The starting design is an antibody Fv that sits across two patches of its target, the transcriptional activator HlyU: the hydrophobic face of an N-terminal helix, and an acidic, proline-containing loop with its neighbouring strands.

Target sequence: MSFFSKIFGLSSMDKEKAKPKDEPVMYEGYAIVPSPDKAESGQWRLSGYIKKLGENPDDPEMERFFLRADTFPSREEAVEFTVRKGRQIIDEQGKRLFVDGEPTGRA

Starting design: VH: QVQLVQSGAEVKKPGESLKISCKGSGYTFTSNLIGWVRQKPGKGLEWVGIIKPANGQTRYSPSFQGLVTFSADKSSSTAYLQWSSLQASDTAIYYCARSQVKLLMIIYLVWGQGTTVTVSS VL: QSVLTQPPSASGTPGQRVTISCSGGSSNIGSYGVNWYQQLPATAPKLLIYNNNRRPSGVSDRFSGSKSGTSASLAISGLQSVDEADYFCAAWDYSSGAELFGGGTKLTVL

Here is the predicted structure of the unmutated complex.
Amino acid sequence: MSFFSKIFGLSSMDKEKAKPKDEPVMYEGYAIVPSPDKAESGQWRLSGYIKKLGENPDDPEMERFFLRADTFPSREEAVEFTVRKGRQIIDEQGKRLFVDGEPTGRA
Amino acid sequence: QVQLVQSGAEVKKPGESLKISCKGSGYTFTSNLIGWVRQKPGKGLEWVGIIKPANGQTRYSPSFQGLVTFSADKSSSTAYLQWSSLQASDTAIYYCARSQVKLLMIIYLVWGQGTTVTVSS
Amino acid sequence: QSVLTQPPSASGTPGQRVTISCSGGSSNIGSYGVNWYQQLPATAPKLLIYNNNRRPSGVSDRFSGSKSGTSASLAISGLQSVDEADYFCAAWDYSSGAELFGGGTKLTVL
Repeated sequence: MSFFSKIFGLSSMDKEKAKPKDEPVMYEGYAIVPSPDKAESGQWRLSGYIKKLGENPDDPEMERFFLRADTFPSREEAVEFTVRKGRQIIDEQGKRLFVDGEPTGRA
Repeated sequence: QVQLVQSGAEVKKPGESLKISCKGSGYTFTSNLIGWVRQKPGKGLEWVGIIKPANGQTRYSPSFQGLVTFSADKSSSTAYLQWSSLQASDTAIYYCARSQVKLLMIIYLVWGQGTTVTVSS
Repeated sequence: QSVLTQPPSASGTPGQRVTISCSGGSSNIGSYGVNWYQQLPATAPKLLIYNNNRRPSGVSDRFSGSKSGTSASLAISGLQSVDEADYFCAAWDYSSGAELFGGGTKLTVL
């Protein structure tokens, strides 16, 4: 659930009892947004986004989607490994992640 | 250049209705949000709420829920804040601000000059 | 209701460094980005710092921001008379479902 949806969607007590499961993780000036998806097997795929704020506050956010073949029996486990993979991608690529300047892409 | 021009000062009595305006120019009105912020005389900033002009979605501060109404007219690039029944405690400057929601925050990018509302007997 | 707490005033002499604190909690500063707004006398607020430590273009590099845990700080180096203003921190708060502003800090340049 995006932050935008939280602002306009709900003030529900049930939703506010726990921290949202897909909270971004800040790492080295980037945000890792886990987004595991359920595969046909019933397992959860390793997938997410690495996001970077633009140079100016008016600029759109930039993002890189990553997906790996790894699957996990629980969504919570997939989230954990997605965050670990996101950190690894950032460590390996660094500023090269966004060097082409495109608003979206894959990593 | 991005501008938000607000309607002029208002002097009202308790119980009267009021609608103030905020006209945006120099940007795509429907690609942005309009935030409303109150500042009572000599006091700090208070969030009133936010509207998405593209579809009319609103979020009011709990302190203002049921007390004010936001609206927007896409054809004139104008947002509105209105009261059905003003109280003396509504005396303040009301700012509109061109706003965007980013990853973990609401950013108030450009502010209007403010509309002074005075409510007194 | 949740609040962001700032000192009501701060002061310094030209050339000094001044810091302004903003204290909150886990449901706001601990979870969301902090923005800072400058309000010069008799004017509308202006965005000064966003996402804890980023400066928009046109804002002097004498202004910097930081965040640690549930507290944020605005620093002004090389203090100048034109910095005399009110400074407000802001952050979303998920417990109240609202944007919070700090009470503001009036900075005086002596």

Residues are numbered sequentially along each chain. On the helix, target Phe3, Phe4, Ile7 and Phe8 are surrounded by side chains that include heavy-chain Leu33, Ile50, Val101 and Ile106 and light-chain Trp92. On the loop, target Pro57 lies against heavy-chain Leu109 and light-chain Tyr50, while target Asp58 pairs with heavy-chain Arg98. All structures and binding effects described here come from computation and would have to be checked by experiment. Each variant is compared with its parent, the best design up to that point.

Heavy-chain R98Y + light-chain W92F is predicted to be harmful. Tyrosine cannot reproduce the arginine's salt bridge to target Asp58, and phenylalanine offers target Phe3 and Ile7 a smaller ring than tryptophan does. Either loss could matter, but the variant cannot be placed reliably on the target.

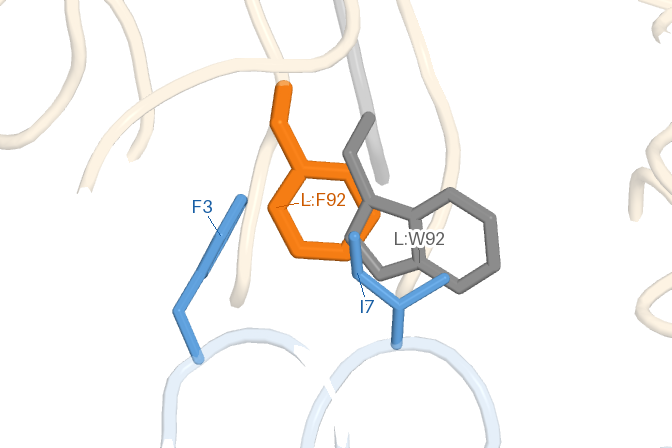
Light-chain W92F, with the old side chain in gray, the new one in orange, and target Phe3 and Ile7 in blue. The close-ups each come from a single predicted structure, whose polar contacts are dashed; the description keeps to bonds found in a majority of the models.

Heavy-chain Q57I + light-chain Y94E is predicted to be harmless, though it brings no gain and is not kept. Isoleucine retains the contact with target Phe8 and adds Phe4, which heavy-chain Leu33 loses. The glutamate, replacing a scarcely engaged tyrosine, forms a salt bridge with target Lys6 but lies near target Glu23, so attraction and repulsion may cancel.

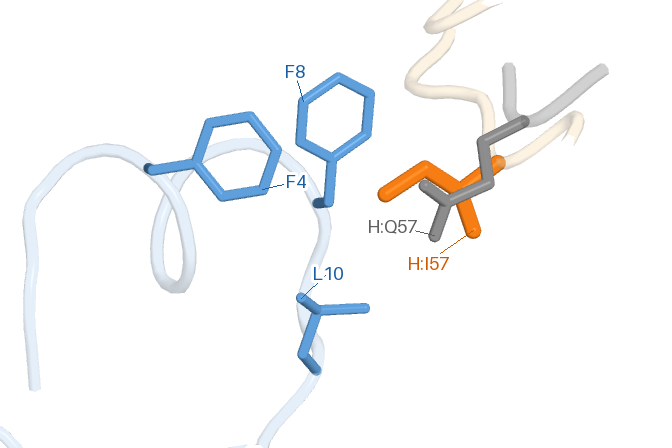
Heavy-chain Q57I beside target Phe4, Phe8 and Leu10.

Heavy-chain L103P + L104Q is expected to reduce affinity. In the parent, both leucines rest on target Pro24, and heavy-chain Leu103 also reaches target Ala31, Val33 and Lys51 and hydrogen-bonds through its backbone to target Glu61. No dependable pose emerges, but proline constrains the backbone and glutamine is polar, either of which could disturb this fit.

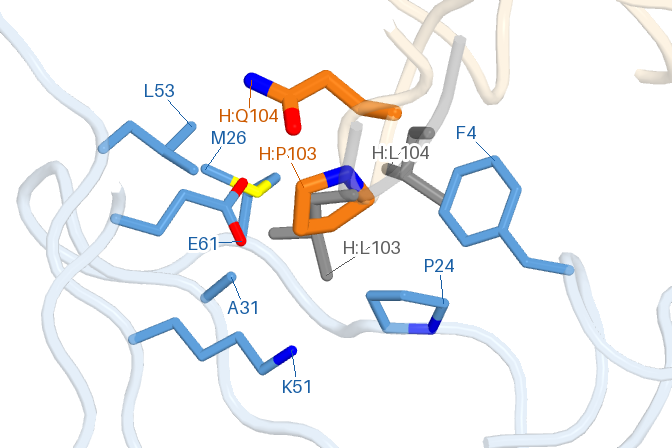
Heavy-chain L103P + L104Q among target residues including Pro24, Ala31, Lys51 and Glu61.

With heavy-chain I50Y + I106Y, the antibody is predicted to bind worse. The isoleucines touch target Phe8 and Ile7, respectively. Tyrosines may be too bulky for these sites beside the helix, although the modelled complex is too uncertain to show this.

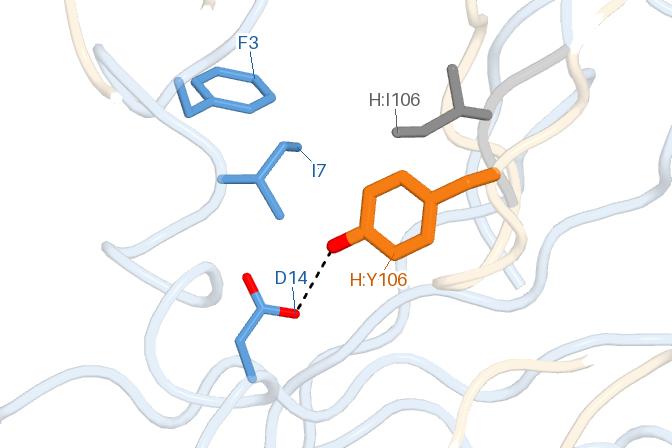
Heavy-chain I106Y with target Phe3, Ile7 and Asp14.

Heavy-chain R98S + I106E is predicted to be damaging. Serine gives up the salt bridge to target Asp58, and glutamate puts a charge where isoleucine meets target Ile7. Burying a carboxylate against hydrocarbon is generally costly, but without a trustworthy pose that explanation remains an inference.

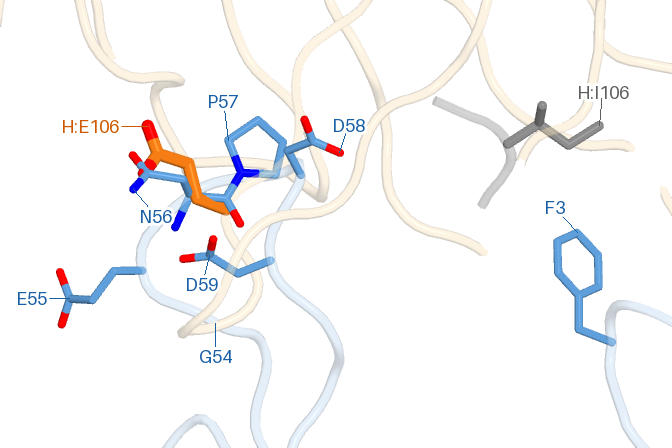
Heavy-chain I106E, laid onto the parent's pose, with target Phe3 and the loop from Gly54 to Asp59.

Heavy-chain Q100R + light-chain S95T is expected to enhance affinity greatly. Like the glutamine before it, the arginine only brushes target Asp58, though its charge may suit the acidic loop. Threonine rests on target Lys15, whereas serine grazed target Glu16. Heavy-chain Lys102, Leu103 and Leu104 gain contacts with target Pro57, Leu53 and Phe3, respectively, suggesting a better-seated CDR-H3, although heavy-chain Arg59 loses a hydrogen bond to target Ile7. This variant becomes the parent.

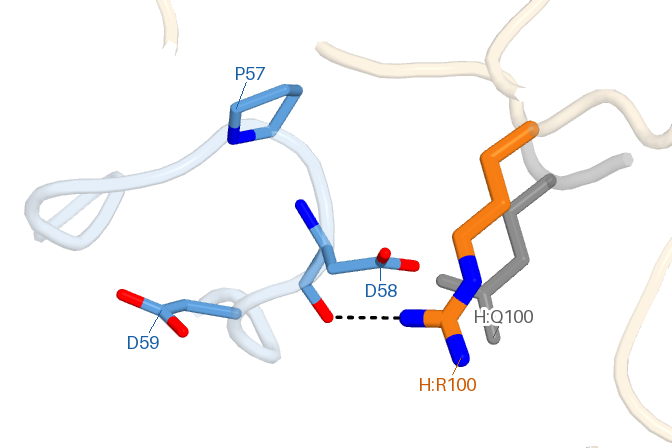
Heavy-chain Q100R beside target Pro57, Asp58 and Asp59.

Heavy-chain V101T + light-chain Y50L is predicted to be very harmful. The valine nestles among target Phe3, Phe4 and Ile7, where threonine's hydroxyl would probably lack a partner, and the tyrosine covers target Pro57. The variant has no convincing placement, and the two effects cannot be separated.

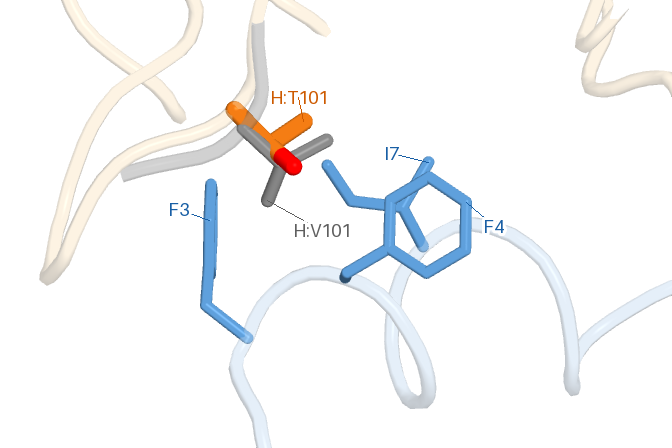
Heavy-chain V101T with target Phe3, Phe4 and Ile7.

For heavy-chain L33M + light-chain Y94V, the prediction is much worse binding. In the parent, the leucine contacts target Phe4 and Phe8, and the tyrosine now lies along target Ala18, Lys19 and Pro20. The new contacts are uncertain, but valine may be too short to span that stretch, and flexible methionine may fit the helix less well.

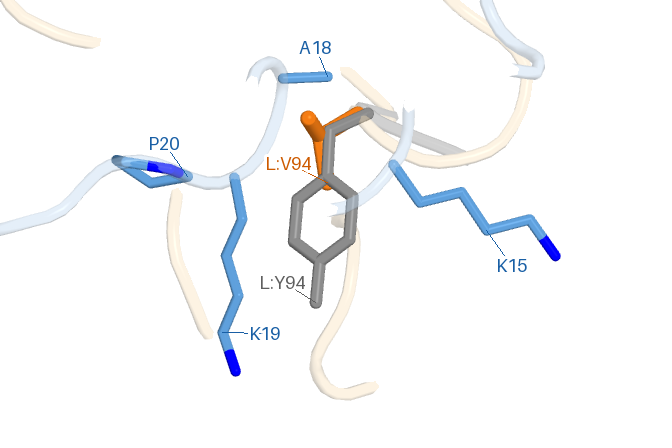
Light-chain Y94V, laid onto the parent's pose, with target Lys15, Ala18, Lys19 and Pro20.

Heavy-chain I106S + light-chain S57Y is expected to reduce affinity sharply. The first substitution removes hydrocarbon that lies against target Phe3 and Ile7, and the second enlarges a residue whose backbone bonds to target Asn56. No reliable pose results. Tyrosine, glutamate and serine at heavy-chain position 106 all accompany predicted losses, suggesting a preference for an aliphatic side chain, although none is tested alone.

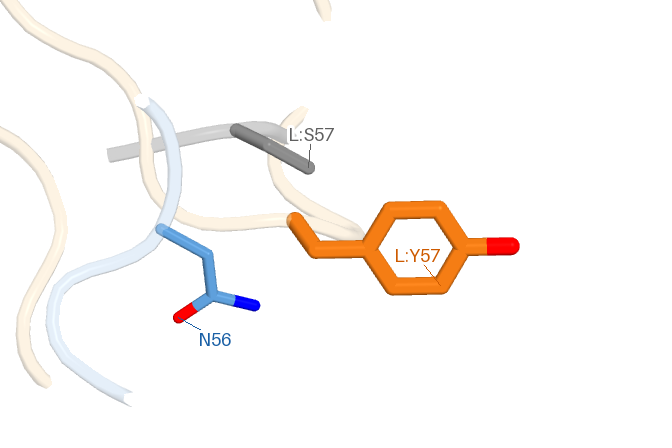
Light-chain S57Y beside target Asn56.

Light-chain T95S + S96R is predicted to be tolerated, and the parent stays. The restored serine touches target Lys15 as threonine does. The arginine loses its predecessor's backbone hydrogen bond to target Ser12, while heavy-chain Arg59 regains its bond to target Ile7. Threonine thus appears dispensable, pointing tentatively to heavy-chain Q100R as the source of the earlier gain.

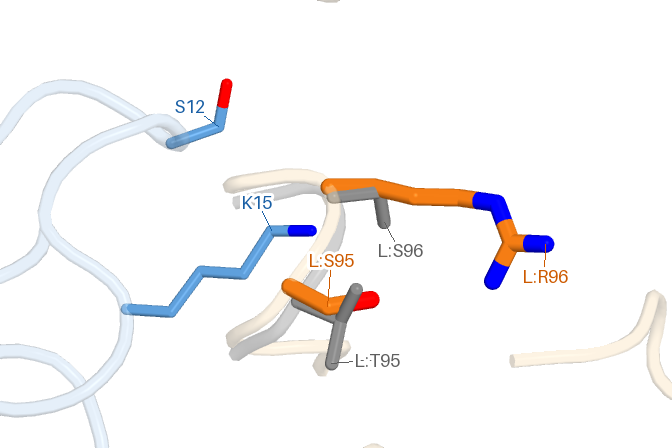
Light-chain T95S + S96R with target Ser12 and Lys15.

Heavy-chain R59T + light-chain R54G leaves predicted affinity about the same and is not kept. Threonine still touches target Ile7, but the arginines' hydrogen bonds to the target backbone at Leu10 and Gly54 disappear. The antibody shifts: heavy-chain Leu33 leaves the helix, while heavy-chain Gln57, Val101 and Lys102 pick up target Ile7, Phe8 and Leu53, respectively, perhaps compensating.

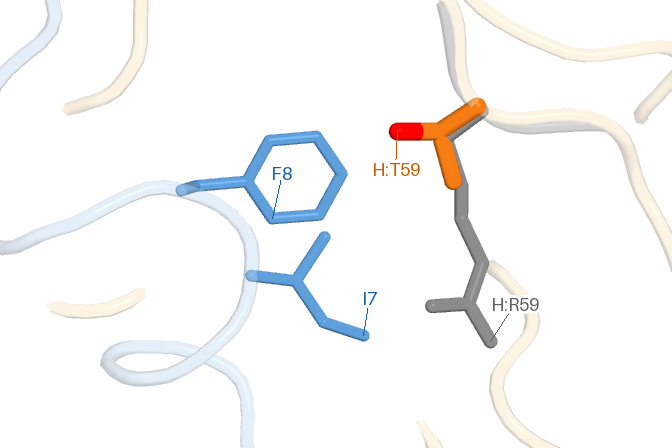
Heavy-chain R59T near target Ile7 and Phe8, with the parent laid onto the new pose.

Heavy-chain L104F + light-chain T95A is predicted to bind worse. Leucine bridges target Phe3, Pro20 and Pro24, whereas phenylalanine keeps only Pro24. Alanine loses the contact with target Lys15, and heavy-chain Ile106 loses target Phe3. The flat ring may fit this junction less well than a branched side chain.

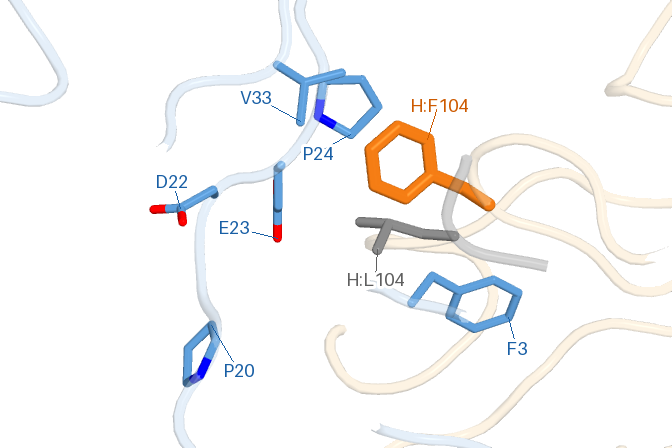
Heavy-chain L104F among target residues including Phe3, Pro20 and Pro24.

Light-chain Y50D + T95Q is predicted to be helpful. The direct contacts do not explain why: aspartate only grazes target Pro57, which tyrosine covered, and glutamine lets go of target Lys15. The benefit may be indirect, as heavy-chain Lys102 gains a hydrogen bond to the backbone of target Asn56 and heavy-chain Leu109 reaches target Asp58. Heavy-chain Arg59 also switches its bond from target Leu10 to Ile7. Both substitutions are carried forward.

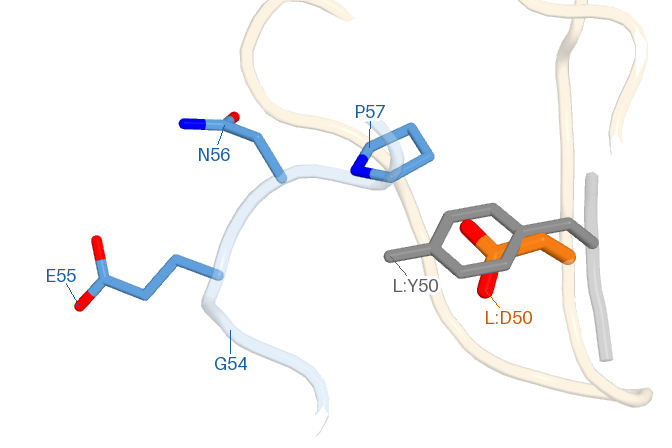
Light-chain Y50D beside target Gly54, Glu55, Asn56 and Pro57.

Light-chain D50M + W92V is predicted to be damaging. Methionine settles against target Leu53 and Pro57, but valine loses the tryptophan's hold on target Phe3 and Ile7. The pose shifts, and heavy-chain Leu33, Lys52 and Arg59 each lose a helix contact. Added packing around the loop and strands apparently fails to offset a looser grip on the helix.

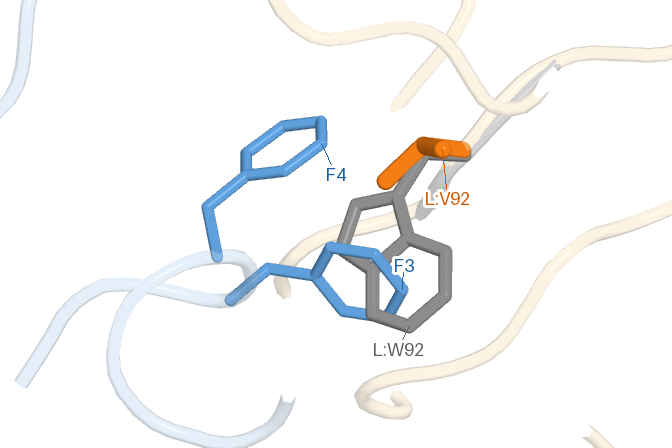
Light-chain W92V near target Phe3 and Phe4, with the parent laid onto the new pose.

Heavy-chain A54D + light-chain Q95T is predicted to be harmless, without improving on the parent, which stays. Neither alanine nor aspartate steadily touches the target. Threonine recovers target Lys15 to no evident benefit, suggesting that the preceding gain owes more to light-chain Y50D than to the glutamine.

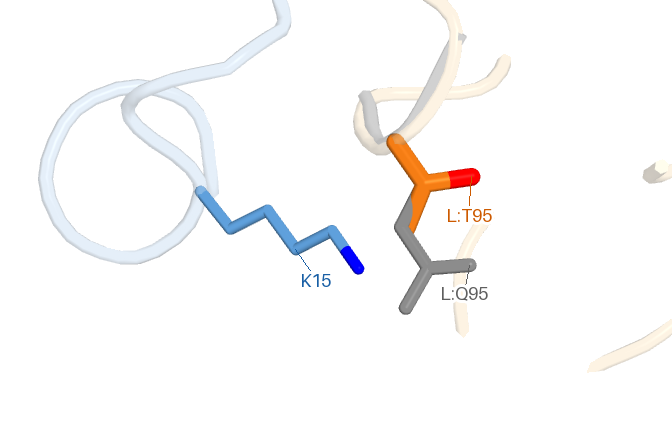
Light-chain Q95T beside target Lys15.

Heavy-chain A54D + L109F is predicted to be advantageous. The aspartate again makes no lasting contact, while phenylalanine takes over the leucine's place on target Pro57 and Asp58. Heavy-chain Ile107 loses target Pro57, but heavy-chain Arg100 now lies along target Asp58, Asp59 and Pro60. Aromatic rings pair well with proline, and A54D also appears in a neutral variant, so phenylalanine is the likelier contributor. Both enter the parent.

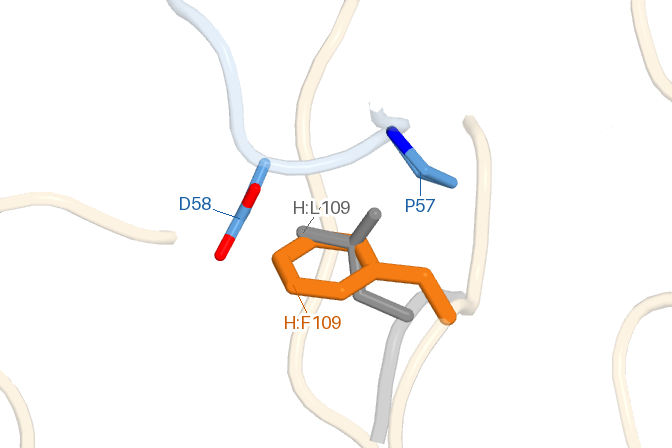
Heavy-chain L109F with target Pro57 and Asp58.

Heavy-chain R98K + light-chain Y94R is expected to reduce affinity greatly. Lysine forms a salt bridge with target Asp58, which the parent's arginine now scarcely reaches, while heavy-chain Arg100 loses target Asp59. The light-chain arginine trades the tyrosine's packing on target Ala18, Lys19 and Pro20 for a glancing touch on Ala18. That lost surface, with a positive charge placed near target lysines, plausibly outweighs the salt bridge.

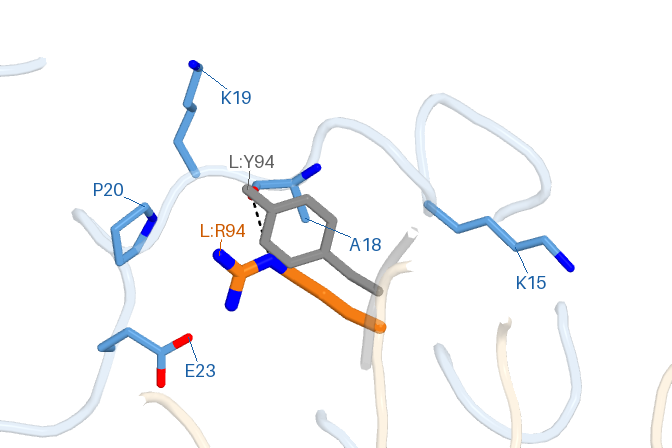
Light-chain Y94R with target Lys15, Ala18, Lys19, Pro20 and Glu23.

With heavy-chain R59F + R100F, the antibody is predicted to bind far worse. The arginines hydrogen-bond to the target backbone at Ile7 and Asp58, respectively, which phenylalanine side chains cannot do. No credible pose is found. The earlier tolerance of heavy-chain R59T casts suspicion on the loss of heavy-chain Arg100, though a ring at either site could be disruptive.

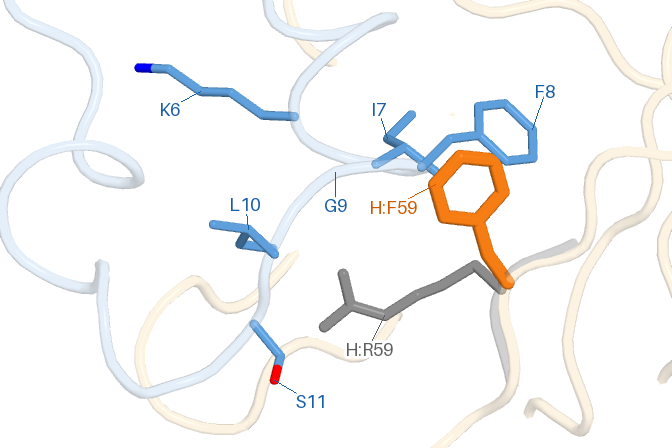
Heavy-chain R59F, laid onto the parent's pose, with target residues Lys6 through Ser11.

The best design overall carries heavy-chain A54D + Q100R + L109F and light-chain Y50D + S95Q. It is predicted to bind far better than the starting design, and its interface is modelled with confidence.

Final design: VH: QVQLVQSGAEVKKPGESLKISCKGSGYTFTSNLIGWVRQKPGKGLEWVGIIKPDNGQTRYSPSFQGLVTFSADKSSSTAYLQWSSLQASDTAIYYCARSRVKLLMIIYFVWGQGTTVTVSS VL: QSVLTQPPSASGTPGQRVTISCSGGSSNIGSYGVNWYQQLPATAPKLLIDNNNRRPSGVSDRFSGSKSGTSASLAISGLQSVDEADYFCAAWDYQSGAELFGGGTKLTVL

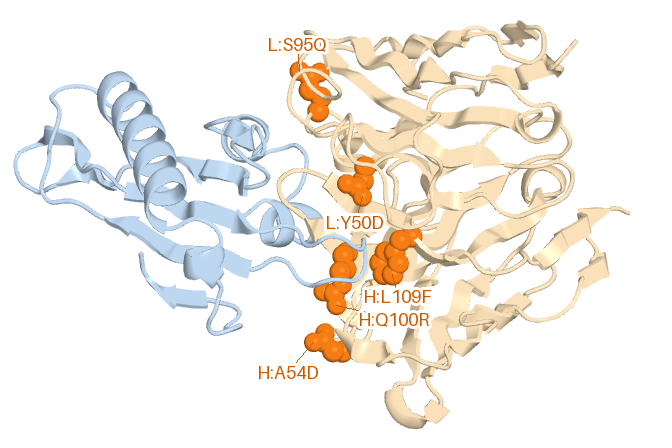
The final complex, with the target in pale blue, the antibody in pale orange, and side chains that differ from the start as orange spheres.

The predictions favor a binder that holds the helix and the acidic loop together. Around target Phe3, Phe4, Ile7 and Phe8, they favor aliphatic side chains at heavy-chain positions 33, 50, 101 and 106 and the broad ring of light-chain Trp92. Heavy-chain Leu103 and Leu104 and light-chain Tyr94 supply packing around target Pro20 and Pro24. On the loop, the preferred arrangement has heavy-chain Phe109 against target Pro57, with positively charged heavy-chain Arg100 and Lys102 bonding to the target backbone, and a small aspartate at light-chain position 50. Light-chain position 95 appears permissive among polar residues. Because substitutions come in pairs, individual preferences remain inferences, but the predictions argue against making the helix contacts polar, replacing their branched side chains with bulky rings, or giving up broad aromatic packing for an isolated charge.